# Mutating a minibinder against a thioesterase domain

The target is a thioesterase domain-containing protein from Uruburuella, or possibly one domain of it.

Target sequence: MSPNELQAFLHQNIPASAALGIRVNESAPEQVILCAPIARNCNHHHTVFGGSIALLATLCGWSLVHLRYPESGGRIVIQESNIRYLKPAPADLSAVCTPDDNTAWAACTQALAQRGKGRITLTCRLYSKGVLAAEFEGKYVVFAKET

Starting binder, 70 residues: DRNEQFRKVREAAQELAEEQFVKTGSKAKGKARAKAKAEFVANSSGRFTVAYEEGKTADEFIAEVRRELQ

The site consists mainly of strands and adjoining loops. Initially, binder helix 1 lies against target Pro3, Asn25, Glu26, Ser27, Gln31 and Ile33, while helix 2 meets target Ser94 and Tyr127. Every structure here, and every gain, loss or tie, is a computational estimate, not a measurement.

## Variant 1

Problem: How does G46S+T49H, in helix 2, compare with the starting design?

Solution: It is a better predicted binder and becomes the running best. Both old residues only graze the target. Now Ser46 hydrogen-bonds to target Ser94 and rests against Tyr127, while His49 hydrogen-bonds to target Asn25 and touches Cys35. Longer polar side chains plausibly bridge a gap, but the binder also shifts, and neither mutation can be credited alone.

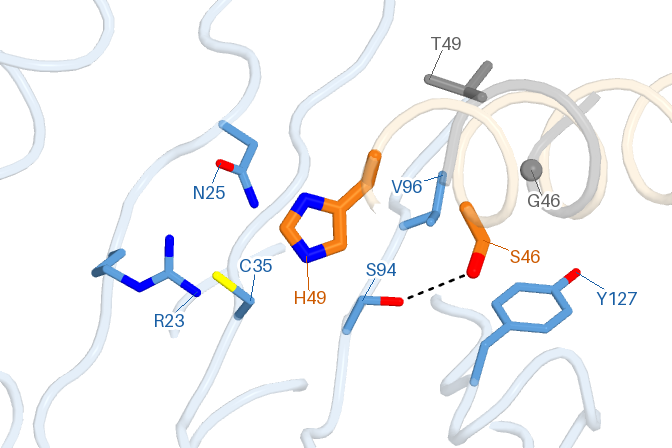
G46S+T49H near target Asn25, Cys35, Ser94 and Tyr127, with the old binder overlaid on the new pose, old side chains gray, new ones orange and target residues blue. Here and below, any dashes link polar atoms that lie close in one sampled model; some don't hold up in repeat predictions, and the text doesn't count them.

## Variant 2

Problem: What do two tyrosines, N3Y+S46Y, do?

Solution: They are expected to enhance affinity, and both carry forward. Tyr46 gives up serine's hydrogen bond but lies against target Ser94, Tyr127 and Gly130, and bonds to the loop backbone at Lys129 and Gly130. Binder Tyr3 touches target Ala28, losing asparagine's hydrogen bonds to Ser27. The new hold on the loop may outweigh that loss.

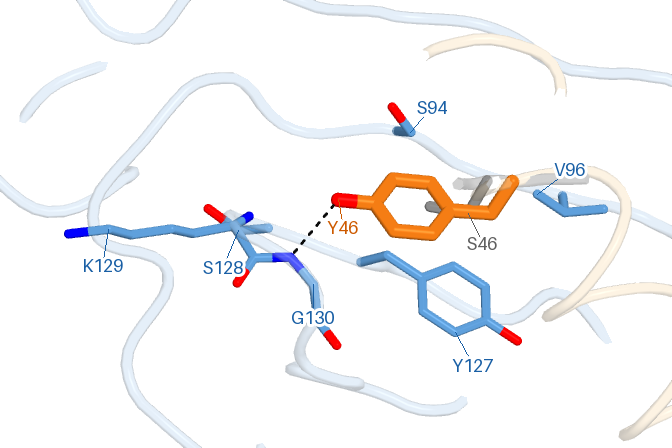
S46Y beside target Ser94, Tyr127, Lys129 and Gly130.

## Variant 3

Problem: How does F6Y+N43D fare?

Solution: The predicted effect is strongly negative, and the binder cannot be placed reliably. In the running best, Phe6 sits against target Glu26 and Ile33, and Asn43 meets target Tyr127. An added hydroxyl may be hard to accommodate beside isoleucine, though the new charge could also matter.

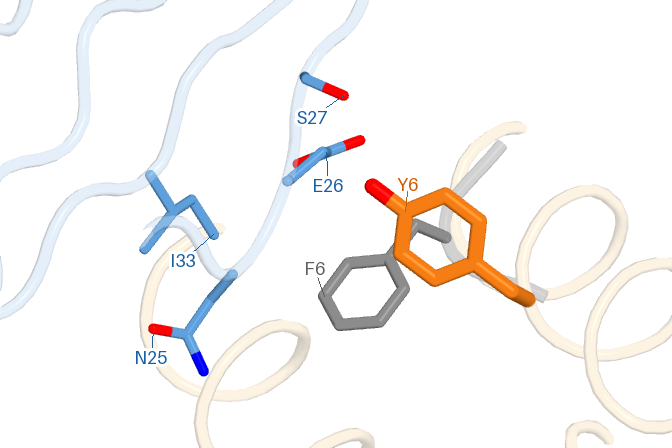
F6Y overlaid on the earlier pose, near target Glu26 and Ile33.

## Variant 4

Problem: What follows from A42P+S45T?

Solution: This is a much poorer predicted binder. Thr45 keeps serine's hydrogen bond to target Gln31 and adds packing. Pro42, however, trades alanine's contact with target Val96 for Arg125, and binder Arg10 loses its salt bridge to target Glu26. Proline lacks a backbone NH and may distort helix 2.

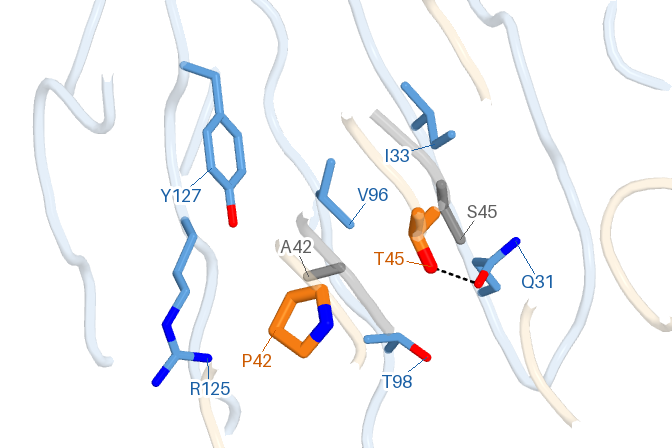
A42P+S45T with target Gln31, Ile33, Val96 and Arg125.

## Variant 5

Problem: What happens when Q5E+Y46D adds negative charge?

Solution: It is predicted to destabilize the complex severely, leaving no dependable binding arrangement. Binder Gln5 has no consistent target partner, so suspicion falls on position 46. Aspartate lacks tyrosine's ring and probably cannot reach the backbone of target Lys129 and Gly130.

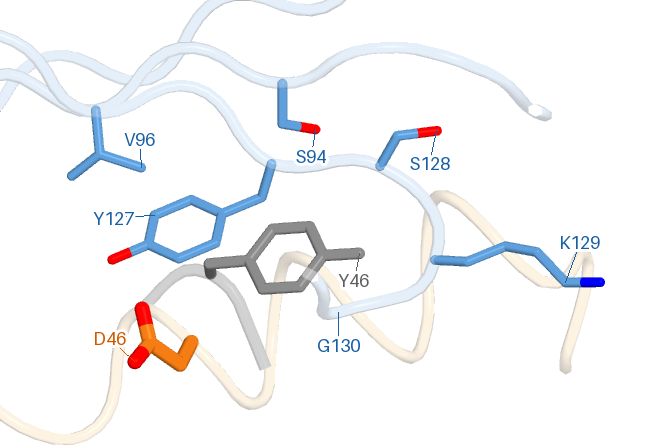
Y46D with target Tyr127, Lys129 and Gly130.

## Variant 6

Problem: Where does V41L+E53Q stand against the running best?

Solution: It is expected to reduce affinity sharply. Leu41 loses valine's contact with target Thr98, while position 53 only brushes target Asn25 either way. Helix 1 also exchanges some contacts, but none of this clearly explains so large an effect.

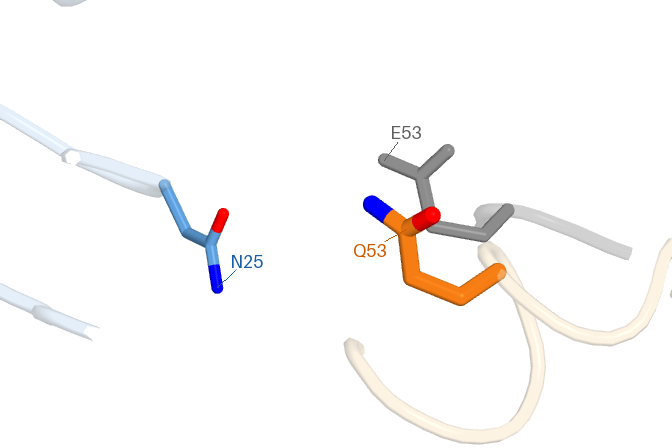
E53Q beside target Asn25.

## Variant 7

Problem: What is the effect of R2G+E39D?

Solution: The predicted effect is very negative, with the binder's placement uncertain. In the running best, Arg2 hydrogen-bonds to the backbone of target Asn25, and Glu39 leans on target Arg125, near the like-charged Glu135. Glycine removes a side chain and may fray helix 1, while aspartate may fall short of the target arginine.

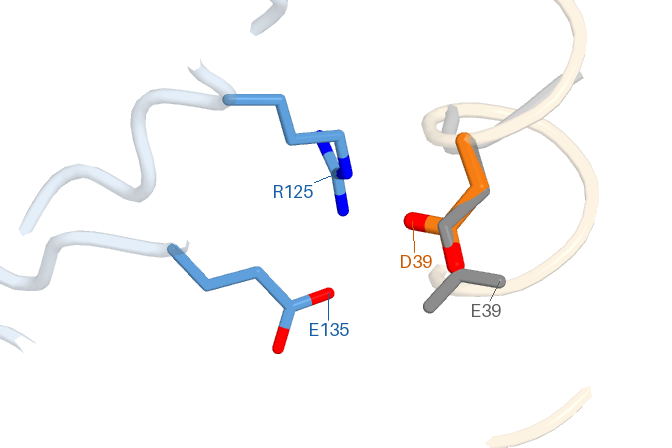
E39D overlaid on the earlier pose, with target Arg125 and Glu135.

## Variant 8

Problem: How does the complex respond to R10H+A42M?

Solution: The pair is predicted to destabilize it greatly. His10 touches target Glu30 and Thr98 but forfeits arginine's salt bridges to Glu26 and Glu30. A shorter, mostly neutral residue probably suits this acidic patch less well. Met42 reaches beyond target Val96 to Thr98 and Arg125, while binder Tyr46 loses its bond to target Lys129.

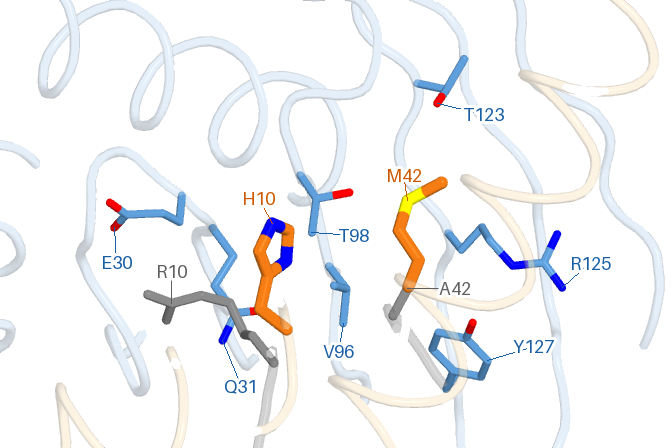
R10H+A42M with target Glu30, Val96, Thr98 and Arg125.

## Variant 9

Problem: What does K31Y+Y46Q change?

Solution: It makes a far poorer predicted binder. Position 31 stays at the fringe of the interface. Gln46 still touches target Tyr127 but loses Ser94 and the loop hydrogen bonds, and binder His49 swaps its bond to target Ser94 for Asn25. Polarity alone seems insufficient to replace tyrosine.

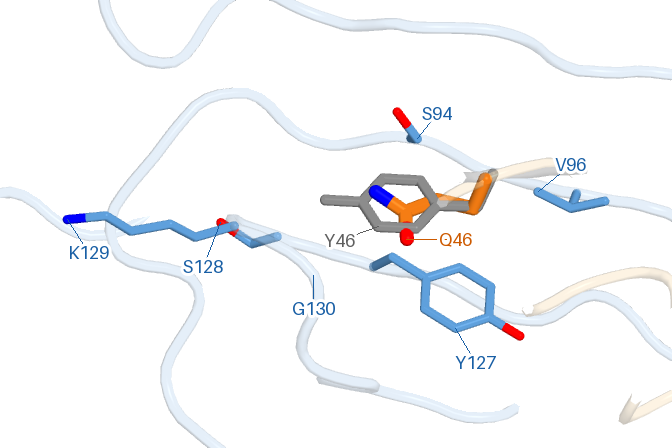
Y46Q near target Ser94, Tyr127, Lys129 and Gly130.

## Variant 10

Problem: Does A38K+Y46L help or hurt?

Solution: It is expected to reduce affinity greatly, and no trustworthy complex emerges. Leucine's side chain cannot reproduce tyrosine's hydrogen bonds to target Lys129 and Gly130. Binder Ala38 sits against target Asp100, where lysine may be too bulky despite its complementary charge.

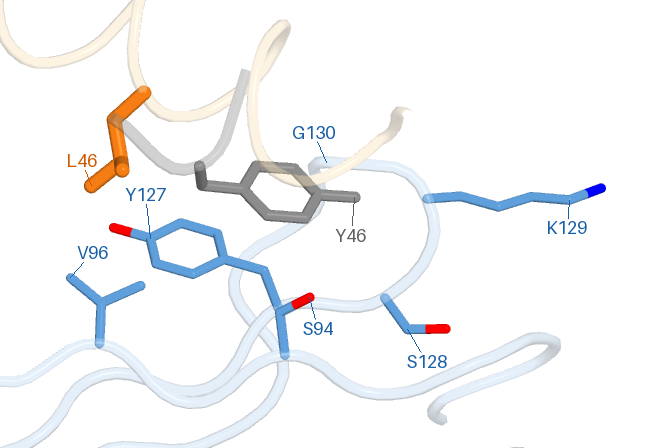
Y46L beside target Tyr127, Lys129 and Gly130.

## Variant 11

Problem: What comes of the polar pair A34Q+A38S?

Solution: The predicted effect is roughly neutral, so the running best stands. Gln34 meets target Asp100 more fully than alanine does, and Ser38 exchanges packing against that aspartate for a hydrogen bond to target Arg125. These contacts may only repay the cost of shedding water.

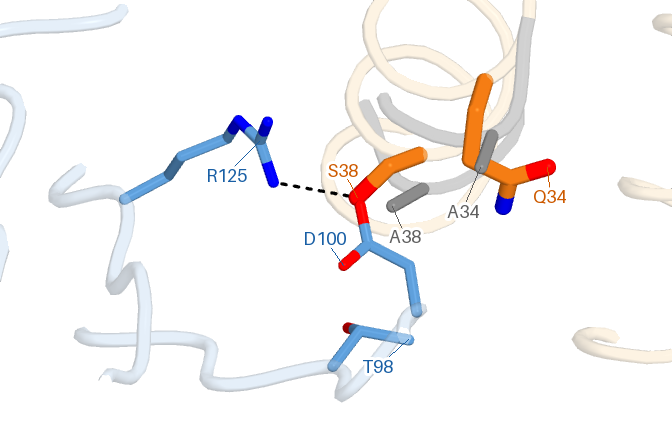
A34Q+A38S with target Thr98, Asp100 and Arg125.

## Variant 12

Problem: How does the hydrophobic pair E39V+N43M compare?

Solution: The variant is a much poorer predicted binder, without a convincing docked position. The mutations replace polar residues that lie against target Arg125 and Tyr127, respectively. Nonpolar side chains may leave the target's charged and hydroxyl groups there poorly satisfied.

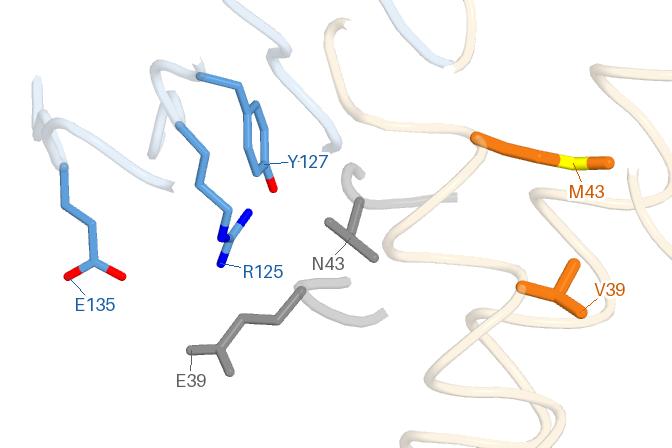
E39V+N43M overlaid on the earlier pose, near target Arg125, Tyr127 and Glu135.

## Variant 13

Problem: What does K31A+H49E do?

Solution: It is predicted to destabilize the complex heavily, leaving its geometry unresolved. Lys31 hardly reaches target Asp101, whereas His49 touches target Ile33 and hydrogen-bonds to Ser94. Glutamate at position 49 is the likelier cause, perhaps because it puts a charge beside a nonpolar side chain.

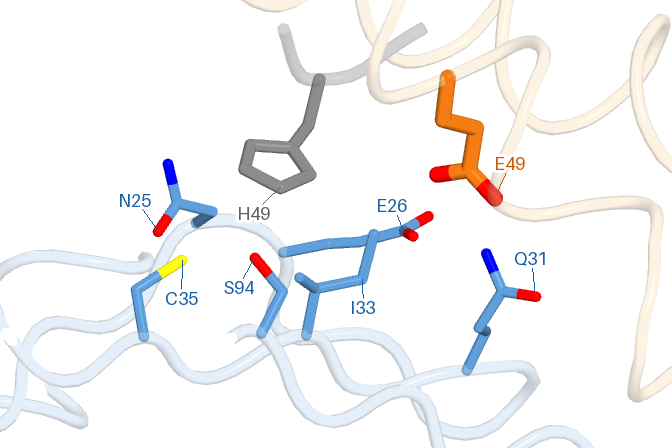
H49E overlaid on the earlier pose, with target Asn25, Glu26, Ile33 and Ser94.

## Variant 14

Problem: What is the outcome of R10F+K35R?

Solution: The predicted effect is strongly negative. Phe10 lies against target Glu30, Gln31 and Thr98 but cannot form arginine's salt bridges, again suggesting that charge matters here. Position 35, previously marginal, pairs with target Glu135 but approaches the positive Arg125. Binder His49 also loses its bond to target Ser94.

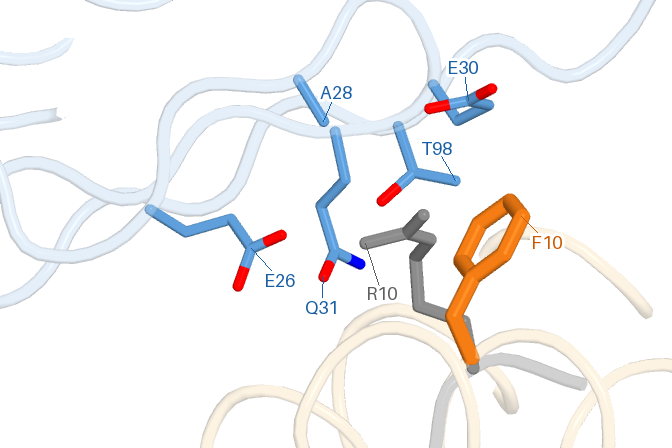
R10F near target Glu26, Glu30, Gln31 and Thr98.

## Variant 15

Problem: How does F6I+N43D turn out?

Solution: It is expected to reduce affinity steeply, and the modelled placement is unreliable. Branched isoleucine may not reproduce phenylalanine's flat fit against target Glu26 and Ile33. Because variant 3 also contains N43D, these two results cannot separate the positions.

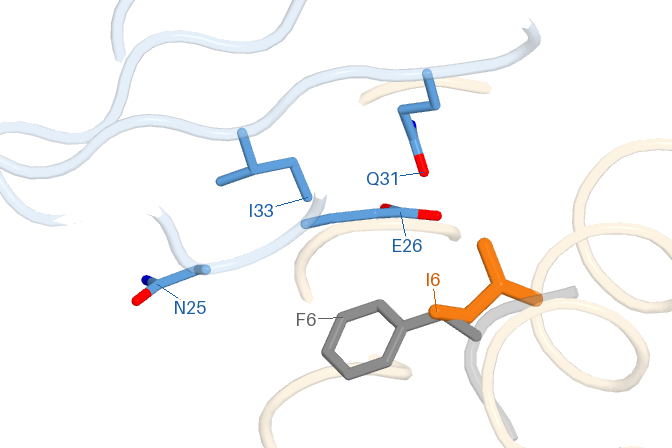
F6I with target Asn25, Glu26, Gln31 and Ile33.

## Variant 16

Problem: What results from Y3N+N43D?

Solution: The pair is predicted to stabilize the complex and gives the new running best. Restored Asn3 leaves target Ala28 and regains Pro3 and the Ser27 hydrogen bonds. Asp43 keeps asparagine's contacts with target Tyr127, adds a hydrogen bond to it, and joins binder Glu39 in salt bridges to target Arg125. Either mutation could drive the gain, but aspartate's fit here suggests that replacing Phe6 is what hurts variants 3 and 15.

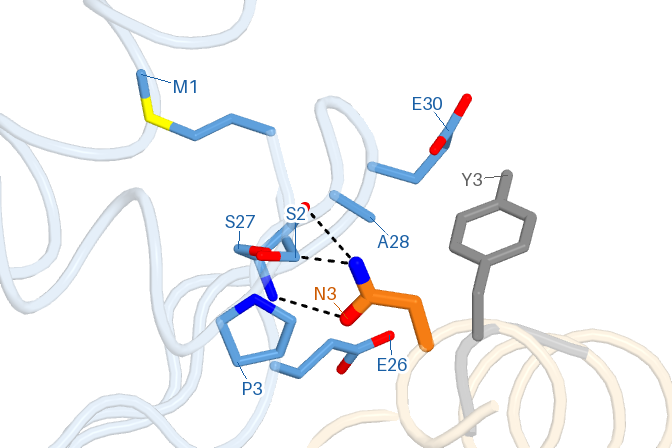
Y3N near target Pro3, Ser27 and Ala28.

## Variant 17

Problem: How does A34H+Y46F compare with the running best?

Solution: It is a far poorer predicted binder. Phe46 preserves the ring's packing but loses the hydrogen bonds to target Lys129 and Gly130. His34 bonds to the backbone of target Asp100, which alanine only skims, while binder Asp43 loses its salt bridge and Ala38 and Val41 lose packing. The missing hydroxyl is a plausible cause, though histidine may contribute.

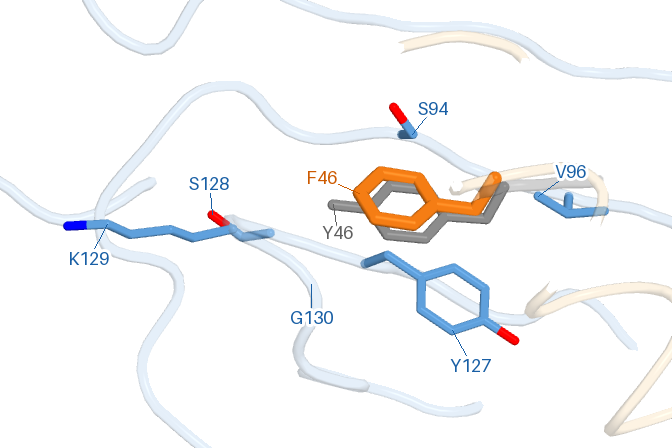
Y46F with target Ser94, Tyr127, Lys129 and Gly130.

## What this target wants

The overall best is variant 16, a far better predicted binder than the start, from which it differs by N43D+G46Y+T49H.

Final sequence: DRNEQFRKVREAAQELAEEQFVKTGSKAKGKARAKAKAEFVADSSYRFHVAYEEGKTADEFIAEVRRELQ

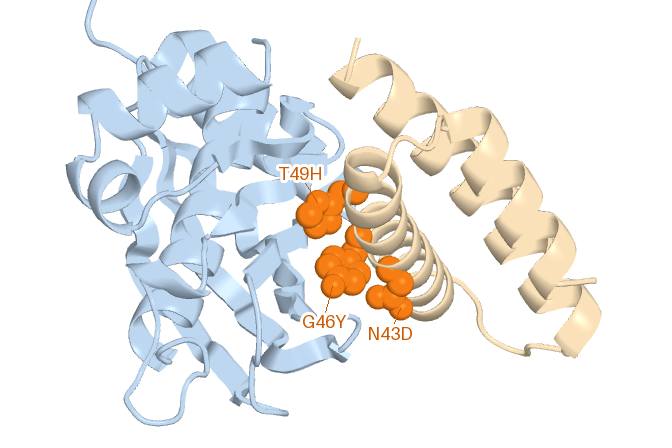
The final complex, with the target pale blue, the binder pale orange and the N43D+G46Y+T49H side chains as orange spheres.

On binder helix 2, the predictions favor Tyr46, with a ring to cover target Tyr127 and a hydroxyl to reach the neighbouring loop. They also favor acidic residues at positions 39 and 43 facing target Arg125, histidine at 49 bonding to target Ser94, and compact residues at 38, 41 and 42.

On helix 1, they favor Arg2 and Asn3 for hydrogen bonds to the target strand at Val24 and Ser27, Phe6 against target Ile33, and positive Arg10 beside target Glu26 and Glu30.

They disfavor replacing binder Phe6, Arg10 or Tyr46, placing proline or methionine at 42, making 39 and 43 nonpolar, or making 49 acidic. Because the mutations come in pairs, each single-position preference remains an inference.